The target was a DsrE family protein from Oscillospiraceae, and the sequence used may be one domain of it: MNDSDQKKLAIIWLSVDKQAAIDMALLYARDSLLNGWWQQVELILWGPSVQMAAESEALQQELELLRNVGVEIKVCLACAVRYGVSRQLSDRGYEVRGMGEHLTELLAGSHPVLVI
The starting binder was an antibody Fv, a heavy and a light variable domain: VH: EVQLVESGPALVKPTQTLTLTCSFSGFSLSTSYLIISWIRQPPGKALEWLALILDLSDSIYITYSSSLKTRLTISKDTSKSQVVLTMTNMDPVDTATYYCARIGSPDVVTRLGFNLWGRGTLVTVSS VL: QPVLTQPPSASGTPGQRVTISCSGSSSNSDLNFVSWYQQVPGTAPKLLIYGNNKRPSGVPDRFSGSKSATSASLAISGLQSEDEADYYCAARDSSGPLRIVFGGGTKLTVL

A model of the two together, with the target as the first chain:
Amino acid sequence: MNDSDQKKLAIIWLSVDKQAAIDMALLYARDSLLNGWWQQVELILWGPSVQMAAESEALQQELELLRNVGVEIKVCLACAVRYGVSRQLSDRGYEVRGMGEHLTELLAGSHPVLVI
Amino acid sequence: EVQLVESGPALVKPTQTLTLTCSFSGFSLSTSYLIISWIRQPPGKALEWLALILDLSDSIYITYSSSLKTRLTISKDTSKSQVVLTMTNMDPVDTATYYCARIGSPDVVTRLGFNLWGRGTLVTVSS
Amino acid sequence: QPVLTQPPSASGTPGQRVTISCSGSSSNSDLNFVSWYQQVPGTAPKLLIYGNNKRPSGVPDRFSGSKSATSASLAISGLQSEDEADYYCAARDSSGPLRIVFGGGTKLTVL
Repeated sequence: MNDSDQKKLAIIWLSVDKQAAIDMALLYARDSLLNGWWQQVELILWGPSVQMAAESEALQQELELLRNVGVEIKVCLACAVRYGVSRQLSDRGYEVRGMGEHLTELLAGSHPVLVI
Repeated sequence: EVQLVESGPALVKPTQTLTLTCSFSGFSLSTSYLIISWIRQPPGKALEWLALILDLSDSIYITYSSSLKTRLTISKDTSKSQVVLTMTNMDPVDTATYYCARIGSPDVVTRLGFNLWGRGTLVTVSS
Repeated sequence: QPVLTQPPSASGTPGQRVTISCSGSSSNSDLNFVSWYQQVPGTAPKLLIYGNNKRPSGVPDRFSGSKSATSASLAISGLQSEDEADYYCAARDSSGPLRIVFGGGTKLTVL
């Protein structure tokens, strides 16, 4: 298998540190796609990141940029319900869905998964 | 009201260089990024994507149509709210309406969708 | 170079449902972020569908988009005479970031 067969990266963003998320998780998602290092990049909001995405205008602007450059953004449904933000995030156009089966499919399918 | 306006010559001779300007106005300038693309359409024919510029707060990314890459240059004039396309060595087959278009804005959530288009400018290449 | 293939024409009668297909070439095994545009002759294109299946504000819900790995479809239900136009798909070219390719267009006639 050569490096040209690398297709999709999934990044699970768990961190409560907003600056670390911006400087690493979001930056790498953006740049790895824009530089062609990955053909597809998916960012998964799981846990506290879900609440921060609903509450922070600065993060909302960063996530909008990511969507416009082609990063897929998915949000943990259970977390969104727990924090009372599932409608707000769905109205913004994010895919809010169950993550247990999805993560299982990623791991079983040998997709790289980075957890931050 | 948000607008994009293309400007440039209506007539160009073969071998000359075409310079087109996309001027944008009426935007809320609170956003930290800009994505502008050029698309052309020969009379009676399909749309053809030419180039794109993504201007971020910390970097600029530029991409070109692979078939036209050696003839195209896209840039942003930071002082004038303008994006400029240059196309060298024009030929009669390059006769087309040239559009500029924007991807995304704070008011419209789009993912790689051209949600705002200029009216287009016809460029005729003939001797 | 990836090519997006559309039928050159399609037709229907008022009230019918019409679909327009958009297919990637054999060298392009996965379509990404498909968008659809309506163009009335003599005017600039108008965005109908982005992100495979999303409608911008102001586009009627009788327009819908769907996609599989190598094919996408625009469906127009409740066909109306004003839907007579050219329709284009566009997608990311899988050969690089932010590269775009348009399909060849489909002329829709409302009978």

Residues are numbered sequentially along each chain, not by an antibody scheme. The site lay mostly on target helices, where greasy Leu34, Leu65 and Val69 sat among charged Arg30, Glu64 and Arg67, with loop residues Gly36 and Gly70 at the edges. In the starting model, heavy Tyr33 packed against target Leu65 and hydrogen-bonded to Asn68. Heavy Leu54 and Leu56 covered Leu34, Leu65 and Arg30, while heavy Asp58 formed a salt bridge with Arg30. The light chain added Phe33 against Gly70, and Pro97 and Leu98 against Leu34. All structures and outcomes here were computed from modelled complexes, not measured.

The first candidate combined heavy p.Asp58Arg with light p.Asp30Leu and p.Pro97His. It was predicted to be strongly harmful, and the starting design remained the running best. Asp58 had paired with target Arg30; arginine there would set two positive charges together, a likely contributor. Asp30 had made no steady contact, and Pro97 had packed on Leu34 and Gly36. The new complex could not be placed reliably.

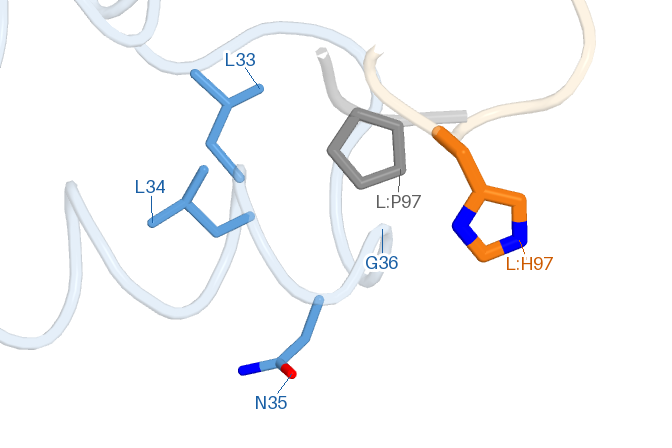
Light p.Pro97His near target Leu33, Leu34, Asn35 and Gly36, with the old side chain gray, the new one orange, target residues blue, and the variant laid onto the earlier pose. Dashes in these pictures mark polar contacts in a single prediction; the description keeps to bonds found in a majority of the models.

The second candidate carried two CDR-H2 mutations, heavy p.Leu56Met and p.Tyr61Ser. The modelled interface deteriorated badly, so neither was kept. Leu56 had packed on target Arg30 and Leu65; Tyr61 had covered Leu34 and hydrogen-bonded to Asp31. Serine is probably too small to replace that tyrosine's packing, but the model gave no trustworthy new contacts and the two effects could not be separated.

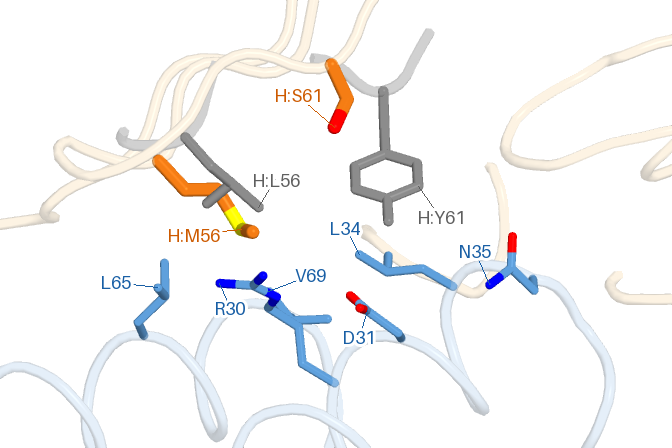
Heavy p.Leu56Met and p.Tyr61Ser beside target Arg30, Asp31, Leu34, Asn35, Leu65 and Val69.

Next came heavy p.Tyr33His in CDR-H1 with heavy p.Gly104Thr in CDR-H3. The pair was predicted to be strongly harmful and was dropped. Tyr33 had joined packing on target Leu65 to a hydrogen bond with Asn68, while Gly104 had only grazed Asn68. Histidine's smaller, more polar ring may have suited Leu65 less well, though the altered glycine could equally be to blame.

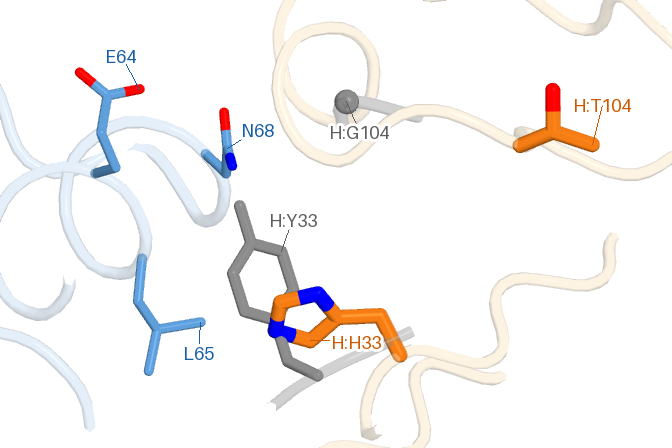
Heavy p.Tyr33His and p.Gly104Thr near target Glu64, Leu65 and Asn68.

Heavy p.Tyr61Phe and p.Gly104Ser were then tried together. This candidate was predicted to be harmful, and the starting design still stood. Phenylalanine keeps the ring that could lie on target Leu34 but lacks the hydroxyl, so the hydrogen bond to Asp31 was presumably lost. With no dependable pose, the share due to Ser104 stayed unknown.

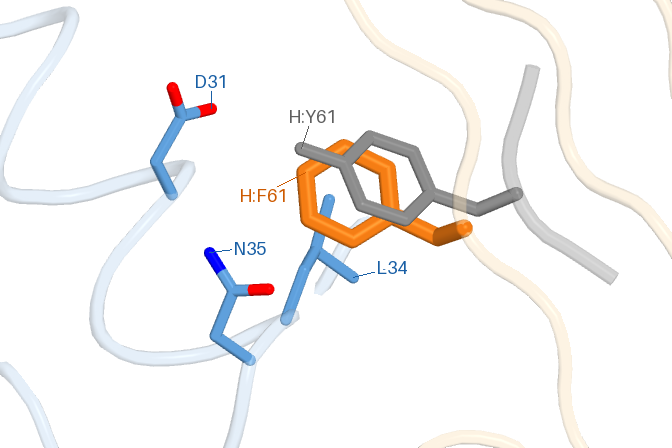
Heavy p.Tyr61Phe near target Asp31, Leu34 and Asn35.

A single CDR-H3 mutation followed, heavy p.Val109Thr. It was predicted to be strongly helpful and became the running best, so Thr109 was carried forward. Valine had made only slight contact with target Glu64 and Arg67; threonine packed on Arg67. Similar in size but more polar, threonine probably suited these charged neighbours better. Elsewhere, heavy Ile35 and Ile103 now packed on Asn68, and Leu54 reached Val69.

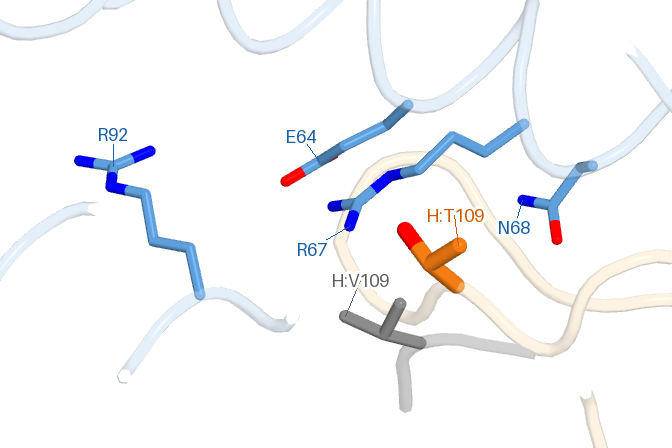
Heavy p.Val109Thr near target Glu64, Arg67, Asn68 and Arg92.

Light p.Ser26Val, in CDR-L1, was tested alone. It was predicted to be harmless, neither better nor worse than the running best, and was not adopted. Neither side chain made steady contact with the target, which fits the lack of effect.

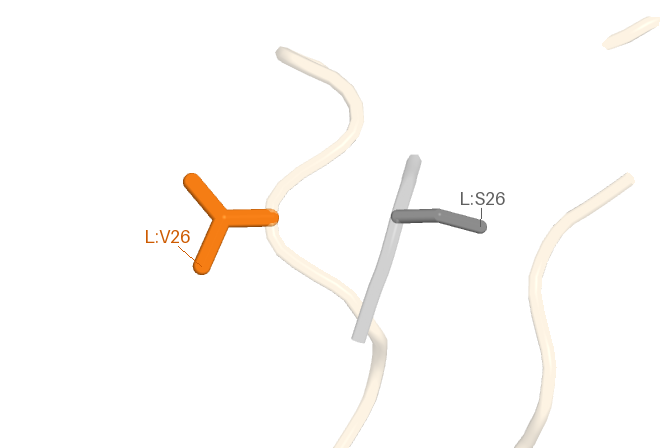
Light p.Ser26Val, with the old binder laid onto the new pose and no target residue close enough to be drawn.

Another candidate joined heavy p.Asp107Arg and p.Thr110Asp to light p.Leu98Phe. The modelled interface deteriorated severely, and the running best was unchanged. Phe98 still packed on target Leu34 but no longer on Val69. Arg107 found no steady contact, and the backbone hydrogen bond from position 110 to Asn68 disappeared. The binder also shifted, losing the backbone bonds of heavy Val108 and Arg111 to Asn68. This wider loss probably mattered, but no single mutation could be held responsible.

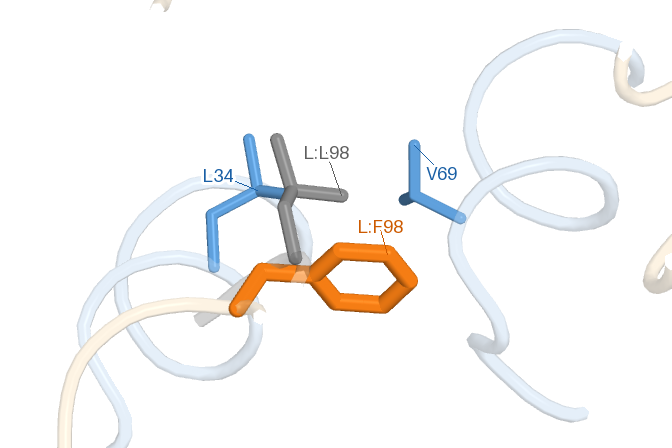
Light p.Leu98Phe near target Leu34 and Val69, with the old binder laid onto the new pose.

Heavy p.Leu56Phe was grouped with light p.Asn32Ile and p.Pro97Val. Together they were predicted to be harmless, with no real gain, and were set aside. Phe56 exchanged target Arg30 for Glu62 while keeping Leu65. Ile32 lost asparagine's hydrogen bond to Glu72, and Val97 touched Leu34 only lightly. As the pose moved, the heavy Asp58 salt bridge to Arg30 broke, but Tyr33, Ile35 and Leu54 gained packing on Glu64 or Leu65. The gains and losses may simply have balanced.

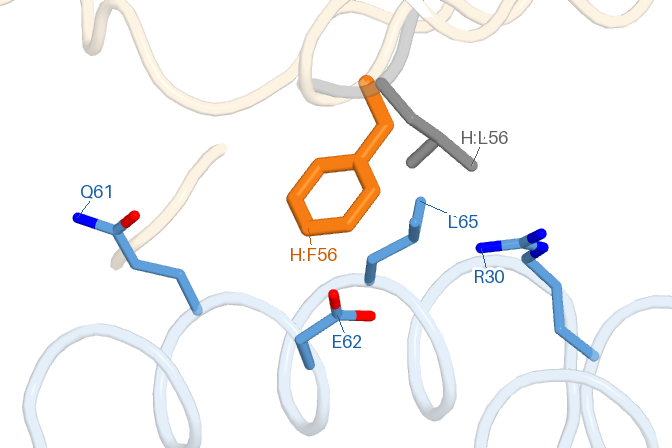
Heavy p.Leu56Phe near target Arg30, Gln61, Glu62 and Leu65, with the old binder laid onto the new pose.

Heavy p.Gly104Ser and p.Arg111Tyr were combined with light p.Pro97Gly. The result was predicted to be strongly harmful, and none was retained. Arg111 had sat close to like-charged target Arg67, yet also packed on it and hydrogen-bonded to the backbone of Gly93; Tyr111 made no steady contact. Gly97, lacking a side chain, gave only faint contact where proline had packed. Heavy Tyr61 gained a hydrogen bond to Arg30, but Tyr33 lost its bond to Asn68. Losing several anchors at once is a plausible reason.

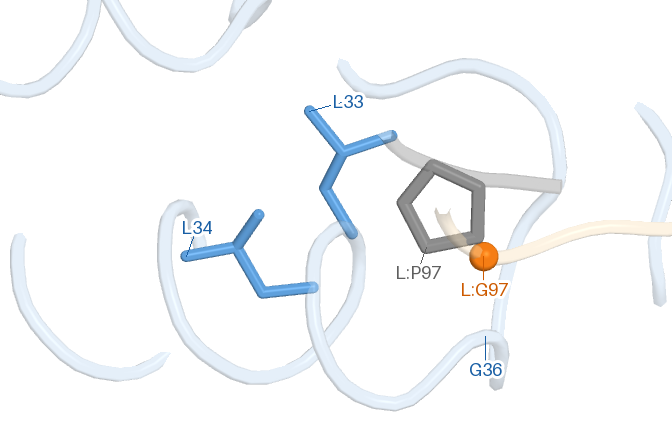
Light p.Pro97Gly near target Leu33, Leu34 and Gly36.

Three CDR-H3 mutations came next: heavy p.Pro106Glu, p.Thr109Tyr and p.Thr110Leu. They were predicted to be strongly harmful together, leaving the running best in place. Pro106 had barely met target Glu64, Thr109 had packed on Arg67, and Thr110 had bonded to Asn68 through its backbone. No reliable pose emerged. Glu106 would have brought a second negative charge towards Glu64, one possible problem among three changes.

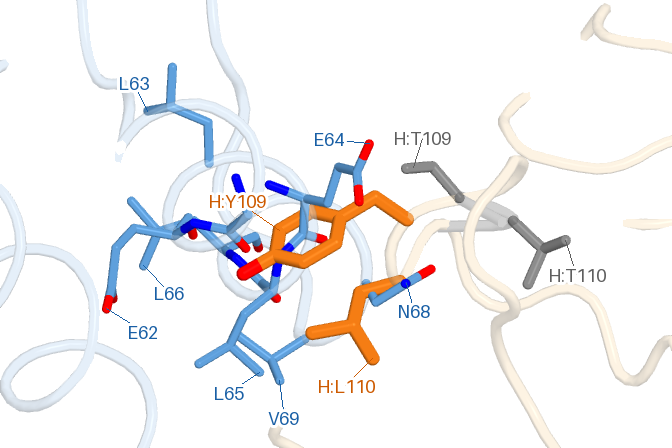
Heavy p.Thr109Tyr and p.Thr110Leu near target Gln61, Glu62, Leu63, Glu64, Leu65, Leu66, Asn68 and Val69, with the variant laid onto the earlier pose.

Heavy p.Tyr33Phe and p.Gly104Ile were paired with light p.Leu98Met. The candidate was predicted to be strongly harmful and was rejected. Phenylalanine could still offer a ring to target Leu65, but without a hydroxyl it could not keep tyrosine's side-chain hydrogen bond to Asn68, a likely part of the cost. Leu98 had packed on Leu34 and Val69; what methionine did there could not be seen with confidence.

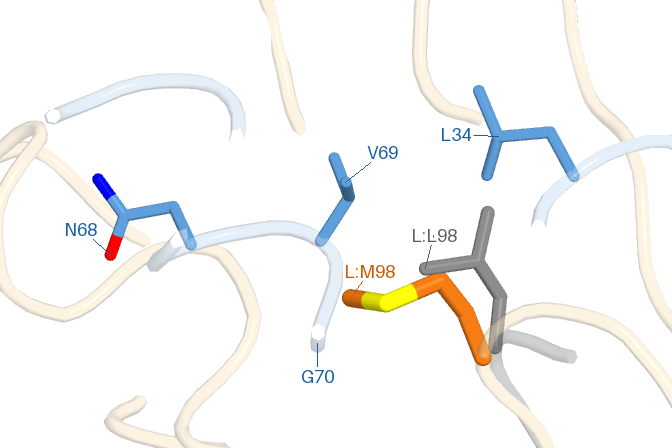
Light p.Leu98Met near target Leu34, Asn68, Val69 and Gly70, with the variant laid onto the earlier pose.

Heavy p.Thr109Tyr returned with light p.Phe33Tyr and p.Pro97Ala. The modelled interface deteriorated plainly, and Thr109, Phe33 and Pro97 all stayed. Tyr109 packed on target Arg67 and Asn68, and light Tyr33 gained a hydrogen bond to the backbone of Gly70. Against that, smaller Ala97 made only light contact, and hydrogen bonds from heavy Arg111 to Gly93 and light Asn32 to Glu72 were lost. Those losses may have outweighed the gains.

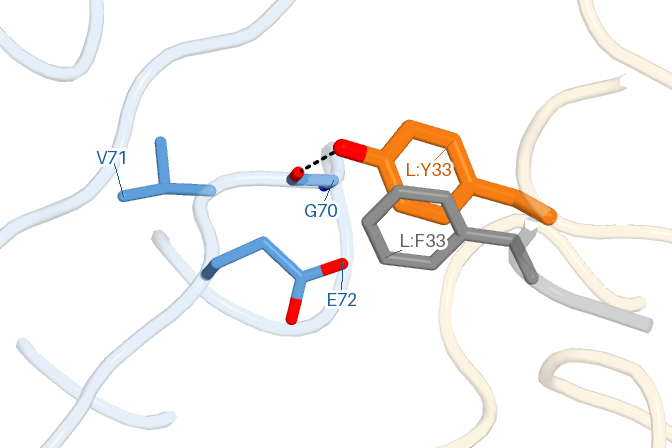
Light p.Phe33Tyr near target Gly70, Val71 and Glu72.

Heavy p.Gly104Asn and p.Arg111Ser were made together. They were predicted to be strongly harmful, and the running best held. Arg111 had packed on target Arg67 and hydrogen-bonded to the backbone of Gly93. Serine is much shorter and probably could not span the same contacts, but no firm pose was available to check this or to judge Asn104.

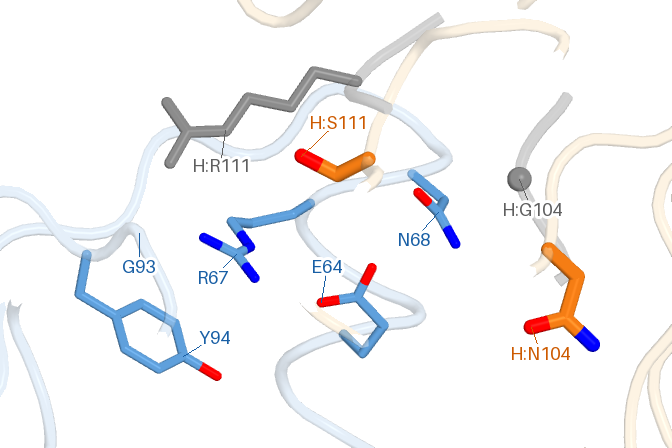
Heavy p.Gly104Asn and p.Arg111Ser near target Glu64, Arg67, Asn68, Gly93 and Tyr94.

Heavy p.Leu112Asn, at the end of CDR-H3, was tried alone. It was predicted to be harmful and was discarded. Leucine had packed on target Val69 and Gly70; asparagine only brushed Arg67 and Asn68. A polar side chain is a poor substitute for greasy packing on Val69, which probably explains the harm. Hydrogen bonds from heavy Val108 to Asn68 and light Arg92 to the backbone of Gln39 were lost as well.

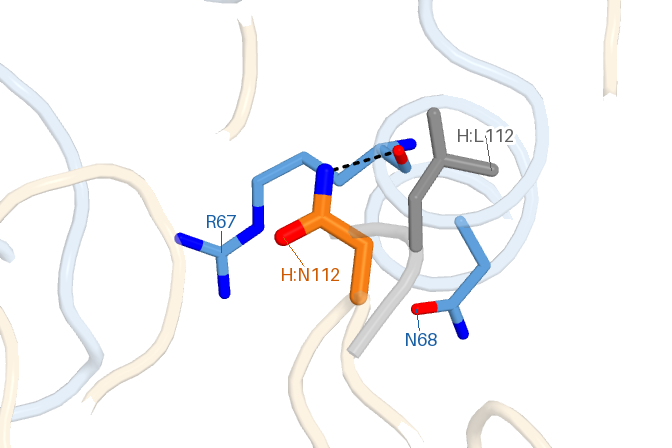
Heavy p.Leu112Asn near target Arg67 and Asn68, with the old binder laid onto the new pose.

Heavy p.Ile60Asp and light p.Pro97Lys formed the next pair. They were predicted to be helpful, and both joined Thr109 in a new running best. Asp60, like isoleucine before it, made no steady contact. Lys97 touched target Leu34 and Asn35 more lightly than proline had packed, so its own contacts do not explain the gain. The pose shifted, however: heavy Tyr61 hydrogen-bonded to the backbone of Leu34, Ile35 packed on Leu65, and Thr109 packed on Glu64. These may have repaid the lost packing of Leu54 on Val69 and Leu56 on Leu65.

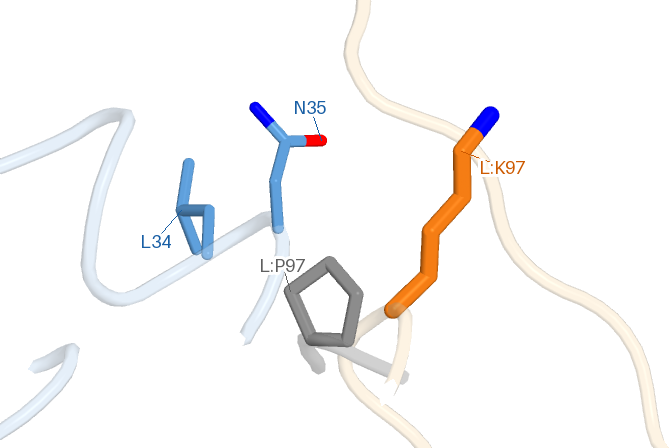
Light p.Pro97Lys near target Leu34 and Asn35, with the old binder laid onto the new pose.

Heavy p.Arg111Pro was combined with light p.Phe33Leu and p.Ser94Asn. The modelled interface improved plainly, and all three were carried forward. Pro111 gave up arginine's salt bridge with target Glu72 but packed on Arg67. Leu33 kept its place on Gly70 while releasing Leu33 of the target, and Asn94 touched Gln39 as lightly as serine had. The contacts do not show why this was better: removing the charge at 111 cannot be the whole answer, since tyrosine and serine had done so in harmful combinations.

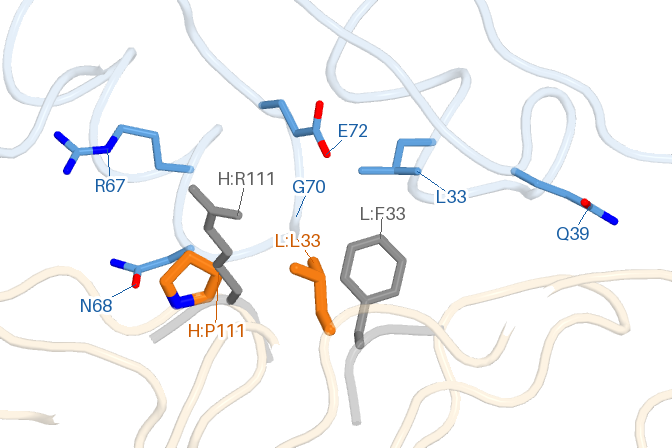
Heavy p.Arg111Pro and light p.Phe33Leu near target Leu33, Gln39, Arg67, Asn68, Gly70 and Glu72.

Heavy p.Pro111Ala and light p.Arg92Asp were introduced together. They were predicted to be strongly harmful, so Pro111 and Arg92 were retained. Pro111 had packed on target Arg67, and the Arg92 side chain had hydrogen-bonded to the backbone of Leu33 and Leu34. Aspartate is shorter and oppositely charged, so it probably could not keep those bonds. No dependable pose showed how much Ala111 contributed.

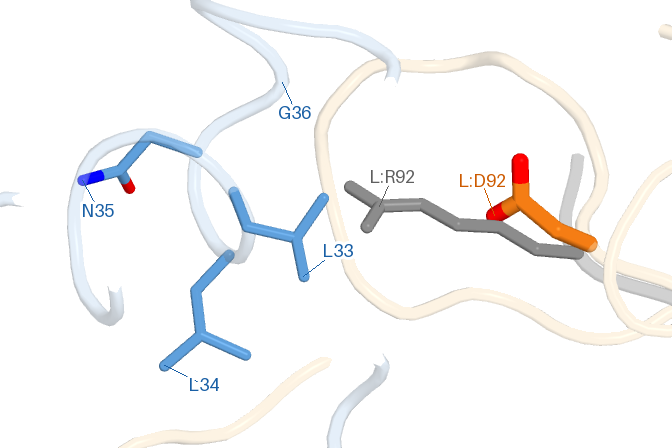
Light p.Arg92Asp near target Leu33, Leu34, Asn35 and Gly36, with the variant laid onto the earlier pose.

The overall best was therefore the running best carrying heavy Asp60, Thr109 and Pro111 with light Leu33, Asn94 and Lys97. It was predicted to be far better than the starting design, with a confidently modelled interface: VH: EVQLVESGPALVKPTQTLTLTCSFSGFSLSTSYLIISWIRQPPGKALEWLALILDLSDSDYITYSSSLKTRLTISKDTSKSQVVLTMTNMDPVDTATYYCARIGSPDVTTPLGFNLWGRGTLVTVSS VL: QPVLTQPPSASGTPGQRVTISCSGSSSNSDLNLVSWYQQVPGTAPKLLIYGNNKRPSGVPDRFSGSKSATSASLAISGLQSEDEADYYCAARDNSGKLRIVFGGGTKLTVL

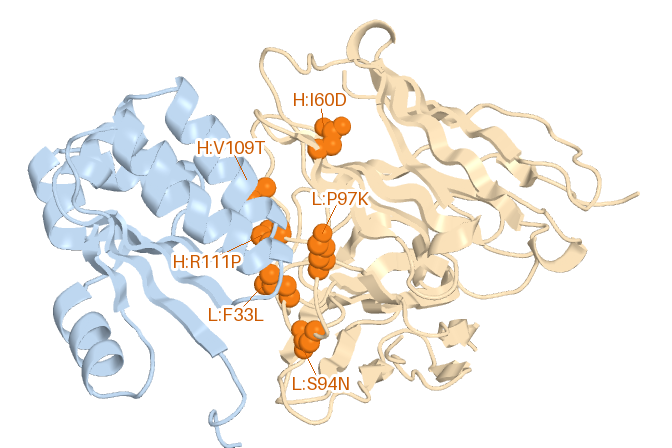
The whole final complex, with the target pale blue, the binder pale orange, and side chains that differ from the start shown as orange spheres.

The predictions favored a greasy heavy-chain patch over target Leu34, Leu65 and Val69, built from Ile35, Leu54 and Leu112. Only Leu112 was tested alone, and a polar replacement there was harmful. Heavy Tyr33 and Tyr61 appeared to need both ring and hydroxyl, to pack and to hydrogen-bond, although every replacement was tested alongside another mutation. At heavy 109, small, polar threonine was the clearest gain; tyrosine fared badly in two combinations. Proline was favored at heavy 111, where tyrosine, serine and alanine all appeared in harmful groups.

On the light chain, the predictions favored leucine at 98, against target Leu34, and a long side chain at 92 able to hydrogen-bond to the backbone of Leu33 and Leu34. Lys97 and Leu33 came with improvements, but their own shares are unknown. The patterns to avoid were a side chain at heavy Gly104, which never accompanied a gain though it was never tested alone, and, more tentatively, a positive charge at heavy 58 facing Arg30.